The starting design is a nanobody modelled against the UPF0102 protein DFP79_2737 from Marinomonas. Its CDR2 loop lies along a target helix and reaches a neighbouring loop and strand, while CDR3 sits between the start of that helix and the target's C-terminal tail.

Target sequence: MLKLLSSFKEKKHSNKRIKSGDQAEHFAAVFLERSGLRVIGRNFHSRYGEIDIICMEGDVVVFVEVKFRKNHSRGKAIESITPSKLNKILLTAQFWIKKHKHEHSPIRFDAVTFDQTIDENSLNWFKAII

Starting nanobody: QVQLVESGGSLVQPGGSLRLSCAASGRTSSIAVMGWFRQAPGKEREFVAAILFIINRANYADSAKGRFTLSRDNTKNTVYLQMNSLKPDDTAVYYCAAAENPLGAYLPEGYDYWGQGTQVTVSS

The two are predicted to dock like this:
């Protein structure tokens, strides 16, 4: 019992201290699946950048950027997605599309943001940001 | 900075076709997206289509899908909107727009530069 509680405590501490972005991404993935999307990929990397979550909504391939902004934000999390970041997302998505033979599929780019806390009340889902 | 000039707006019968052009001039090297919006009298300006330059891919409003095609002339800073199967509901002033940041390309607020518009009238 004591060893199990200690293990749970260390996991929870590690996740909170180091992995706020991982917690936000996980929460977003669960939320998107509850909303009817099918998560088909996570953390896809290219030499240009990365895509946090990749989903299907029907025939539409949805590329999702997840942002968490804690108490030091001067603005909303959506405003921290820069033009440079968007270009990296676009190039990485194009690579994914070619690799997975989705050149003819409709695509969409969404953002899921969390302002201050990682919970459903702080979650904003921005569809078609590009 | 950047100037946008639309052309091709006309009066056409229902079921007809039109091709709109938008030529960009000036400091065009930083443009990441060009698109078309339309505004009917008494209504807000609404998204029609946009093309993302870096991946050369067009997105369409639901009302345009299957009828309109947005393309880009790679040798010129010009985009074209081919409009087929036109309906009276397509009657509007069509505006070309361009932005350096592709964020919010679905919304008028996402665009930095606007043309003066070209009138499209679809009437029986």
């Amino acid at each position: 019992m004591l060893k199990l509680l200690s293990s749970f405590k260390e996991k929870k501490h590690s996740n909170k201290r180091i992995k706020s972005g991982d917690q936000a991404e996980h929460f977003a993935a669960v939320f998107l699946e509850r909303s009817g999307l099918r998560v088909i990929g996570r953390n896809f990397h290219s030499r240009y950048g990365e895509i946090d979550i990749i989903c299907m909504e029907g025939d539409v391939v949805v590329f999702v950027e997840v942002k968490f902004r804690k108490n030091h934000s001067r603005g909303k999390a959506i405003e921290s997605i820069t033009p440079s970041k968007l270009n990296k997302i676009l190039l990485t998505a194009q690579f994914w599309i070619k690799k997975h033979k989705h050149e003819h599929s409709p695509i969409r780019f969404d953002a899921v943001t969390f302002d201050q806390t990682i919970d459903e009340n702080s979650l904003n889902w921005f569809k078609a940001i590009i | 900075q950047v100037q946008l000039v639309e052309s091709g707006g006309s009066l056409v019968q229902p079921g007809g076709s039109l091709r709109l052009s938008c030529a960009a001039s000036g400091r065009t090297s930083s443009i990441a997206v060009m698109g078309w919006f339309r505004q009917a009298p008494g209504k807000e300006r609404e998204f029609v289509a946009a093309i993302l330059f870096i991946i050369n891919r067009a997105n369409y409003a639901d009302s345009a899908k299957g009828r309109f095609t947005l393309s880009r002339d790679n040798t010129k800073n010009t985009v074209y909107l081919q409009m087929n199967s036109l309906k009276p509901d397509d009657t509007a002033v069509y505006y070309c727009a361009a932005a350096e940041n592709p964020l919010g390309a679905y919304l008028p607020e996402g665009y930095d530069y606007w043309g003066q518009g070209t009138q499209v009238t679809v009437s029986s």

All structures and changes in binding described here are computed, and none has been measured. Residues are numbered sequentially along each chain, not by an antibody scheme.

In CDR2, Leu52 rests on target Ile130, Ile54 and Ile55 lie against the helix between Asn87 and Gln94, and Arg57 extends to the target loop around Ser105. In CDR3, Asn101 meets target Pro83, Pro102 and Leu103 share target Leu86, and Gly104 forms a backbone-to-backbone hydrogen bond with target Ile129. Each step modifies the working design, the best one so far, and is compared with it.

## Step 1: Position 106

The first substitution is tyrosine 106 to glutamate, in CDR3, where the tyrosine only grazes target Ala128. Predicted binding is essentially unchanged, and the starting design is retained. Glutamate brushes target Ala128 and Ile130, so neither side chain seems to contribute much in this setting.

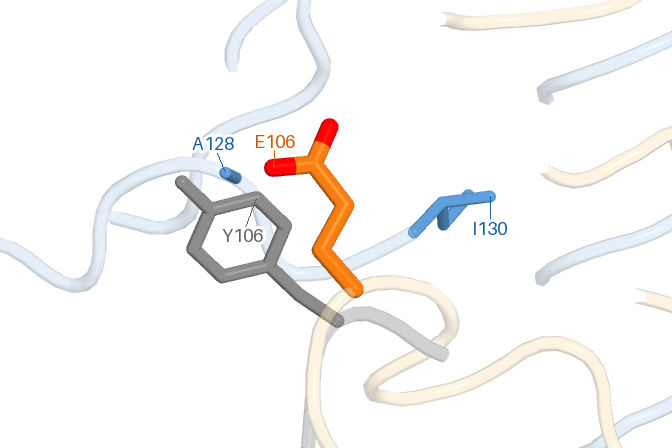
Tyrosine 106 to glutamate beside target Ala128 and Ile130, with the old side chain in gray, the new one in orange and target residues in blue. Each close-up shows one of several predicted models, with close polar atoms joined by dashes; the text follows the consensus of the predictions, so the two can differ.

## Step 2: Position 57

This step changes arginine 57 to isoleucine. The arginine hydrogen-bonds to the backbone of target Glu103 and Ser105 and leans on Ile107. The modelled interaction gets much weaker, and arginine stays. The variant cannot be placed reliably on the target, but a likely cause is that an isoleucine side chain offers neither the reach nor the hydrogen bonds.

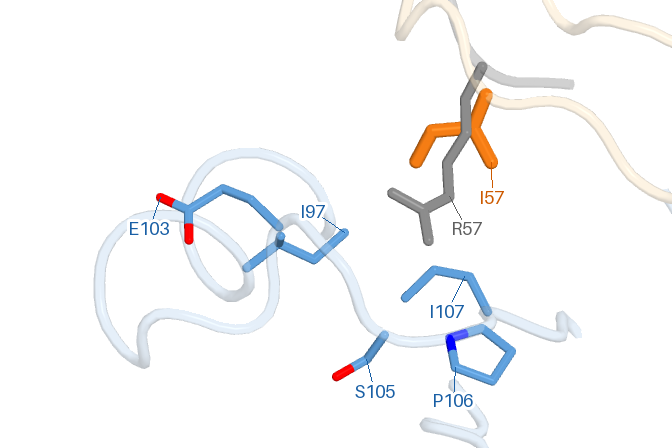
Arginine 57 to isoleucine, near target Glu103, Ser105 and Ile107.

## Step 3: Position 103

Changing leucine 103 to methionine alters a CDR3 residue that rests on target Leu86 and Ile129. The variant is predicted to bind better and becomes the working design. Methionine keeps both contacts and adds target Ile81, probably because its longer, flexible chain extends farther across this hydrophobic patch.

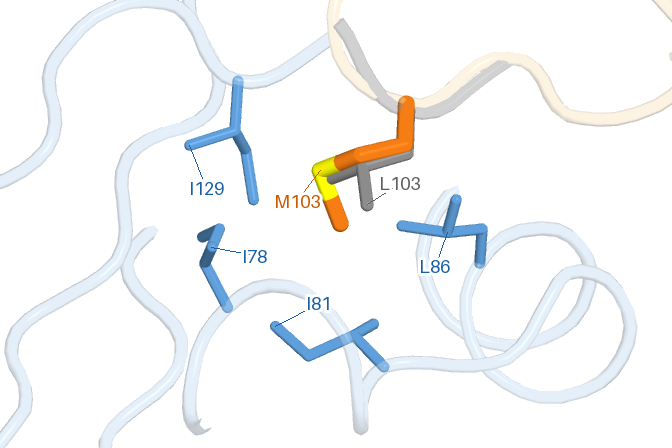
Leucine 103 to methionine, among target Ile78, Ile81, Leu86 and Ile129.

## Step 4: Positions 100 and 102

Two CDR3 substitutions come together: glutamate 100 to arginine and proline 102 to serine. The glutamate skims target Pro83, and the proline sits against target Leu86. Predicted binding is far worse, so both are discarded. No dependable model of the complex emerges. The charge reversal or the polar serine beside a leucine could be responsible, and their effects cannot be separated.

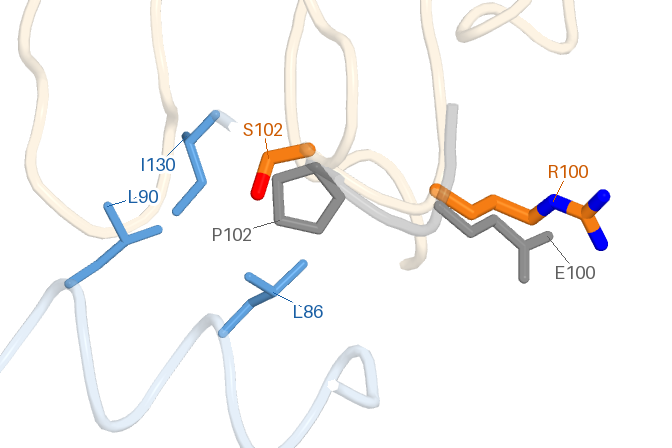
Proline 102 to serine, made with glutamate 100 to arginine, shown with target Leu86, Leu90 and Ile130.

## Step 5: Position 102

The same proline, lying on target Leu86, now changes alone: proline 102 to valine. The modelled interaction gets stronger, and Val102 joins Met103 in the working design. Valine contacts target Leu90 and Ile130 as well as Leu86. Its small, branched hydrocarbon appears to fill the space between helix and tail.

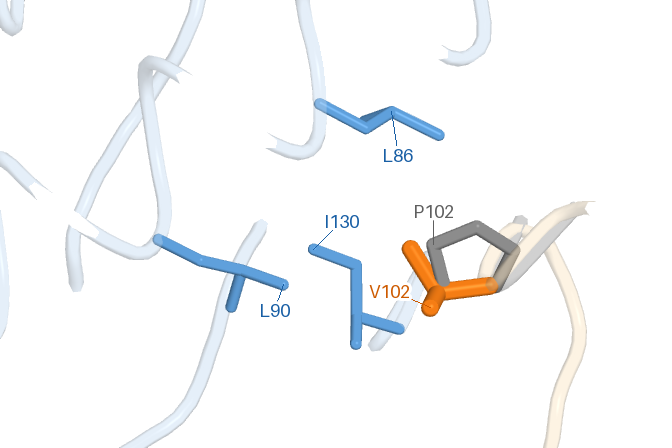
Proline 102 to valine, facing target Leu86, Leu90 and Ile130.

## Step 6: Positions 52 and 102

Leucine 52 to isoleucine is paired with valine 102 to isoleucine. Both existing residues touch target Leu90 and Ile130, and the valine also touches Leu86. The pair is predicted to bind much worse and is dropped. Its position on the target is uncertain. Altered branching and an extra carbon may crowd a shared space, though neither substitution can be blamed individually.

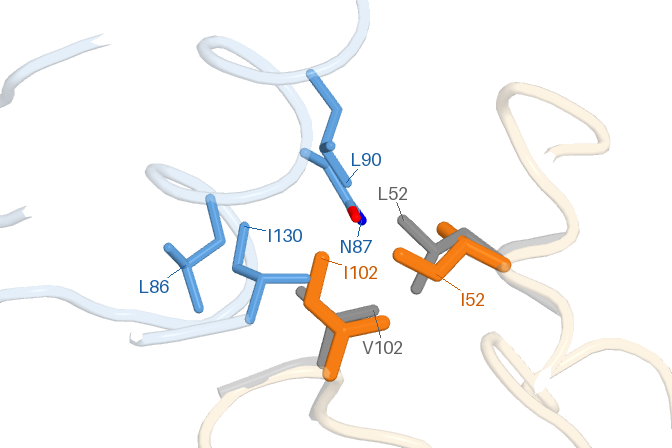
Valine 102 to isoleucine and leucine 52 to isoleucine, with target Leu86, Asn87, Leu90 and Ile130.

## Step 7: Position 57

Arginine 57 to isoleucine recurs, now alongside Val102 and Met103. Here the arginine hydrogen-bonds to the backbone of target Ser105 and lies against Ile107. Once more the modelled interaction is far weaker, and the substitution is rejected. Isoleucine preserves the Ile107 contact but not the hydrogen bond, suggesting that packing alone is insufficient. Elsewhere, binder Met103 regains a contact with target Ile129, while binder Tyr106 loses a hydrogen bond that the working design makes to the backbone of target Ala128.

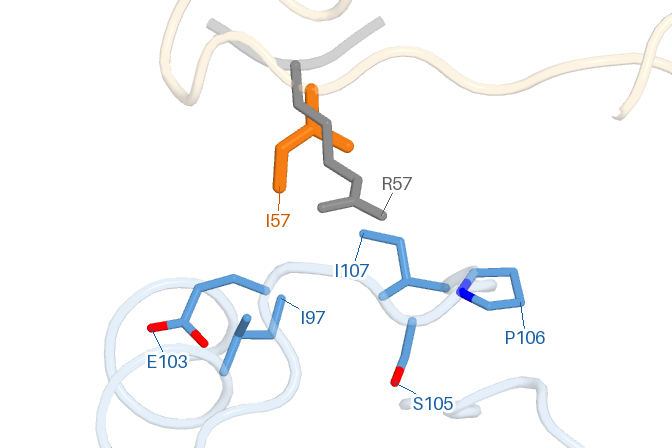
Arginine 57 to isoleucine, with target Ile97, Glu103, Ser105 and Ile107.

## Step 8: Position 32

In CDR1, alanine 32 to asparagine replaces a residue with no consistent target contact. The variant is predicted to bind about equally well and is not adopted. Asparagine just reaches target Asn87, while binder Ile54 loses touch with target Leu90. These shifts may be minor, or they may cancel.

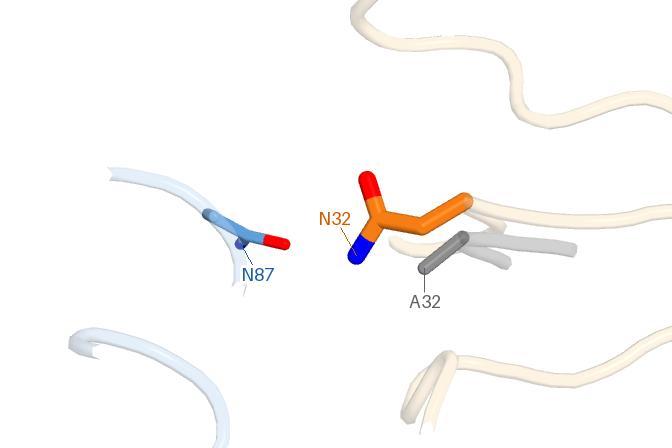
Alanine 32 to asparagine, near target Asn87.

## Step 9: Position 102

Next comes valine 102 to threonine, at the site bordered by target Leu86, Leu90 and Ile130. The modelled interaction weakens, so valine remains. Threonine makes only glancing contact with those residues and with target Ile129. Since it has nearly valine's shape, with a hydroxyl replacing a methyl, the loss probably reflects polarity in a hydrophobic site.

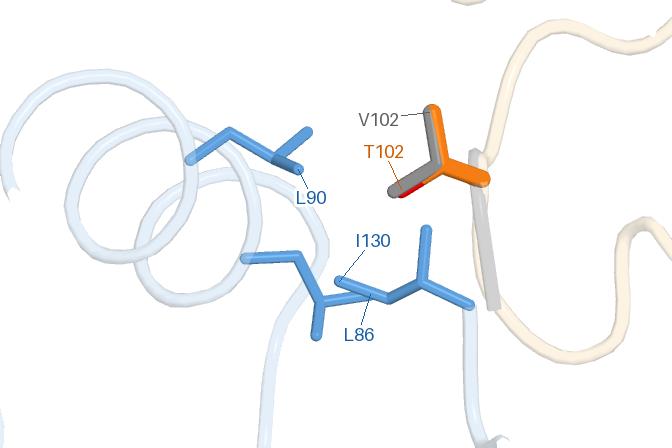
Valine 102 to threonine, beside target Leu86, Leu90 and Ile130.

## Step 10: Position 55

The substitution is isoleucine 55 to asparagine. This CDR2 isoleucine lies against target Leu90, Leu91 and Gln94, and its backbone hydrogen-bonds to Gln94. Predicted binding falls sharply, and isoleucine is kept. The variant has no reliable placement, but a polar amide is plausibly a poor cover for the helix's leucines.

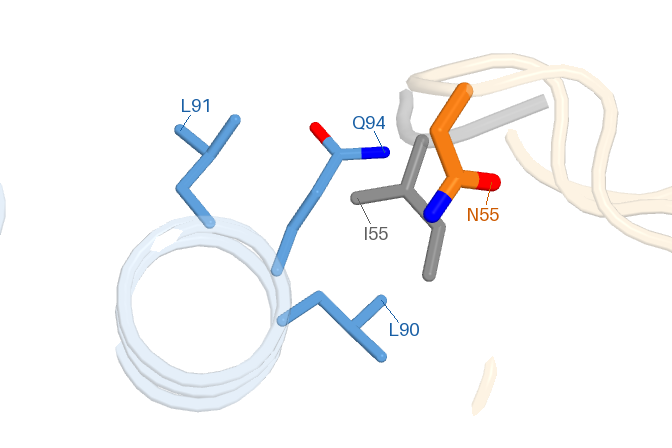
Isoleucine 55 to asparagine, overlaid on the working design's pose beside target Leu90, Leu91 and Gln94.

## Step 11: Position 55

Isoleucine 55 to tryptophan alters the same contact with target Leu90, Leu91 and Gln94. This variant is also predicted to bind far worse and is set aside. Tryptophan retains the backbone hydrogen bond and touches target Leu90, Ala93, Gln94, Ile97, Ile107 and Phe109. However, it leaves Leu91, and binder Arg57 no longer rests on target Ile107. The large ring may displace its neighbour, so a wider footprint need not mean a better fit.

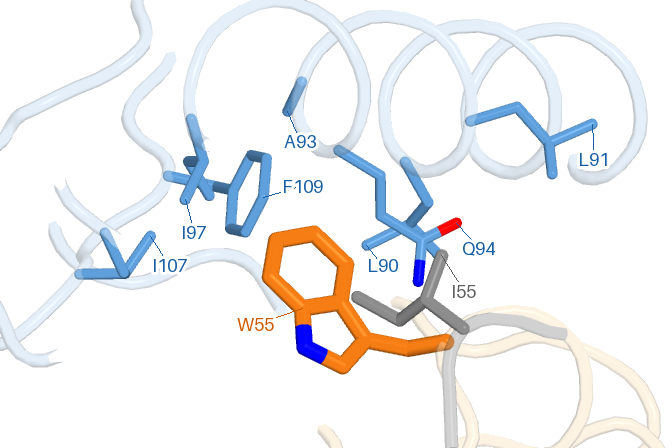
Isoleucine 55 to tryptophan, with target Leu90, Leu91, Gln94, Ile97, Ile107 and Phe109.

## Step 12: Positions 54 and 106

Isoleucine 54 to glycine accompanies tyrosine 106 to glutamine. The isoleucine covers target Asn87, Leu90 and Leu91. The tyrosine, in the working design, lies on target Ala128 and Ile130 and hydrogen-bonds to the Ala128 backbone. The modelled interaction becomes much weaker, and neither change is kept.

Glycine scarcely reaches target Leu91, and glutamine bonds to the backbone of target Ile130 without the ring's packing. Binder Leu52 also loses target Leu90, and binder Ile55 loses target Leu91. Reduced hydrophobic burial is a likely cause, with each substitution's share unknown.

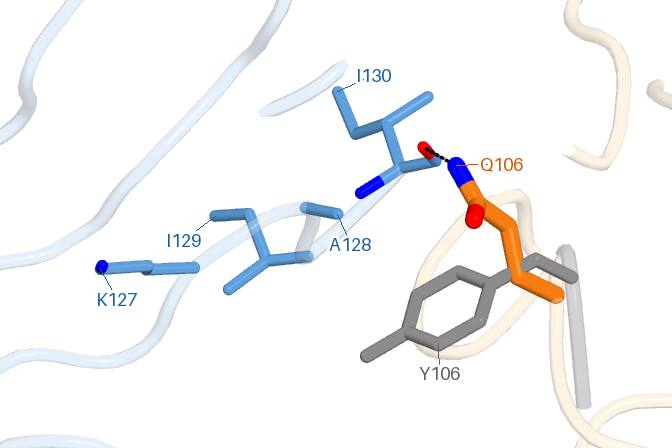
Tyrosine 106 to glutamine, along target Lys127, Ala128, Ile129 and Ile130.

## Step 13: Position 57

Arginine 57 to phenylalanine replaces the side chain that bonds to the target's Ser105 backbone and leans on Ile107. The result is much worse predicted binding, so arginine remains. Phenylalanine touches Ile107 without the hydrogen bond, and binder Val102 loses target Leu90. As with isoleucine, hydrophobic contact seems unable to replace the polar link.

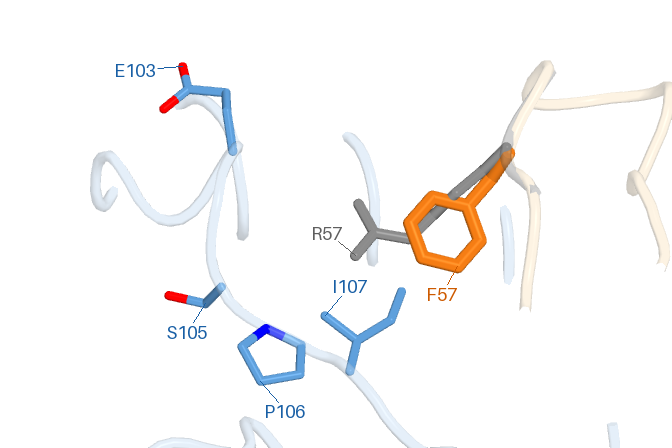
Arginine 57 to phenylalanine, near target Glu103, Ser105, Pro106 and Ile107.

## Step 14: Positions 54 and 102

This step combines isoleucine 54 to tryptophan with valine 102 to tryptophan. The isoleucine contacts target Asn87, Leu90 and Leu91, and the valine contacts target Leu86, Leu90 and Ile130. The modelled interaction weakens greatly, leaving the working design unchanged. No trustworthy arrangement of the complex is found. Either ring, or both, may be too bulky to sit against the helix.

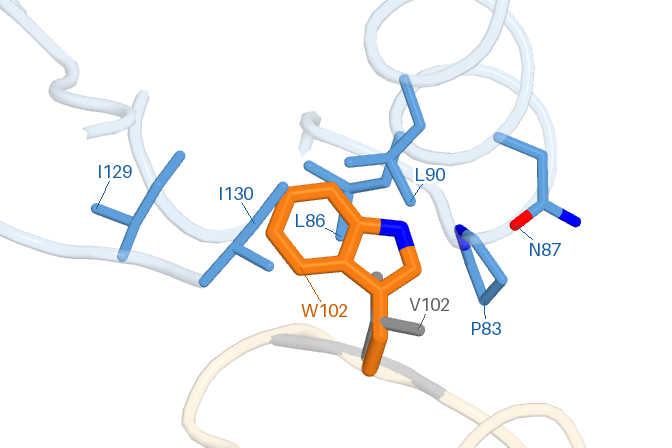
Valine 102 to tryptophan, overlaid on the working design's pose among target Pro83, Leu86, Leu90 and Ile130.

## Step 15: Positions 32 and 54

Alanine 32 to asparagine is tried with isoleucine 54 to leucine. The alanine has no lasting target contact, while the isoleucine lies on target Asn87, Leu90 and Leu91. This variant is predicted to bind better, and both substitutions are carried forward.

Asparagine grazes target Asn87, leucine rests only on Asn87, and binder Ile55 loses target Leu91, so the contacts do not explain the gain. Because Asn32 alone makes little difference in step 8, the benefit probably comes from Leu54 or from the pairing.

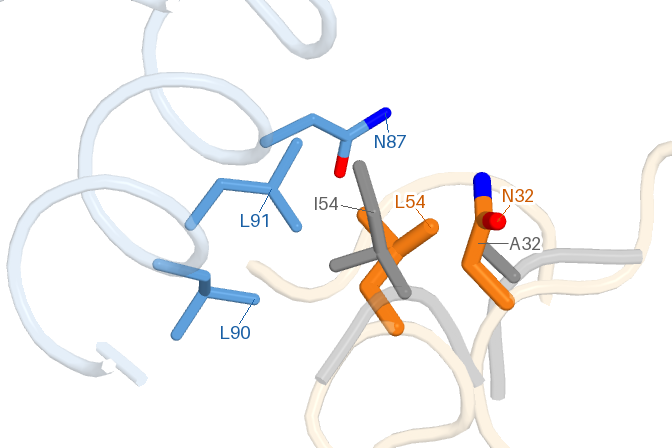
Isoleucine 54 to leucine and alanine 32 to asparagine, with target Asn87, Leu90 and Leu91.

## The resulting design

The best design overall carries Asn32, Leu54, Val102 and Met103. It is predicted to bind far better than the starting nanobody, and its interface is modelled with confidence.

Final sequence: QVQLVESGGSLVQPGGSLRLSCAASGRTSSINVMGWFRQAPGKEREFVAAILFLINRANYADSAKGRFTLSRDNTKNTVYLQMNSLKPDDTAVYYCAAAENVMGAYLPEGYDYWGQGTQVTVSS

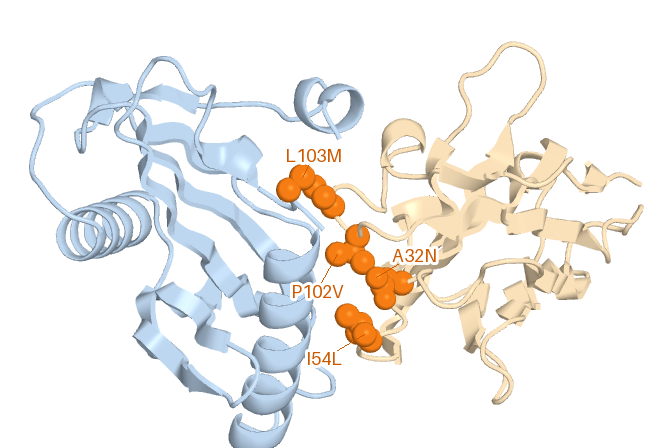
The whole final complex, with the target in pale blue, the binder in pale orange and the side chains that differ from the start as orange spheres.

The predictions favor closely fitted, nonpolar side chains over the target surface formed by Ile81, Leu86, Leu90 and Ile130. In the binder, these are leucine at 52, compact valine at 102 and flexible methionine at 103. Along the target helix, they favor isoleucine at binder position 55 and leucine at 54, the latter tested only with Asn32.

Hydrogen bonds frame this core. Binder Arg57 reaches the backbone of target Glu103 and Ser105, the Ile55 backbone bonds to target Gln94, and Gly104 and Tyr106 hold the backbone of the target's tail. Gly104 is never varied, nor is binder Asn101 on target Pro83, and the need for tyrosine at 106 remains unsettled.

For stronger predicted binding, avoid hydrophobic replacements for Arg57, polar side chains at 55 or 102, and tryptophan at 55. Glycine or tryptophan at 54, isoleucine at 52 and residues larger than valine at 102 also call for caution, although that evidence comes only from paired substitutions.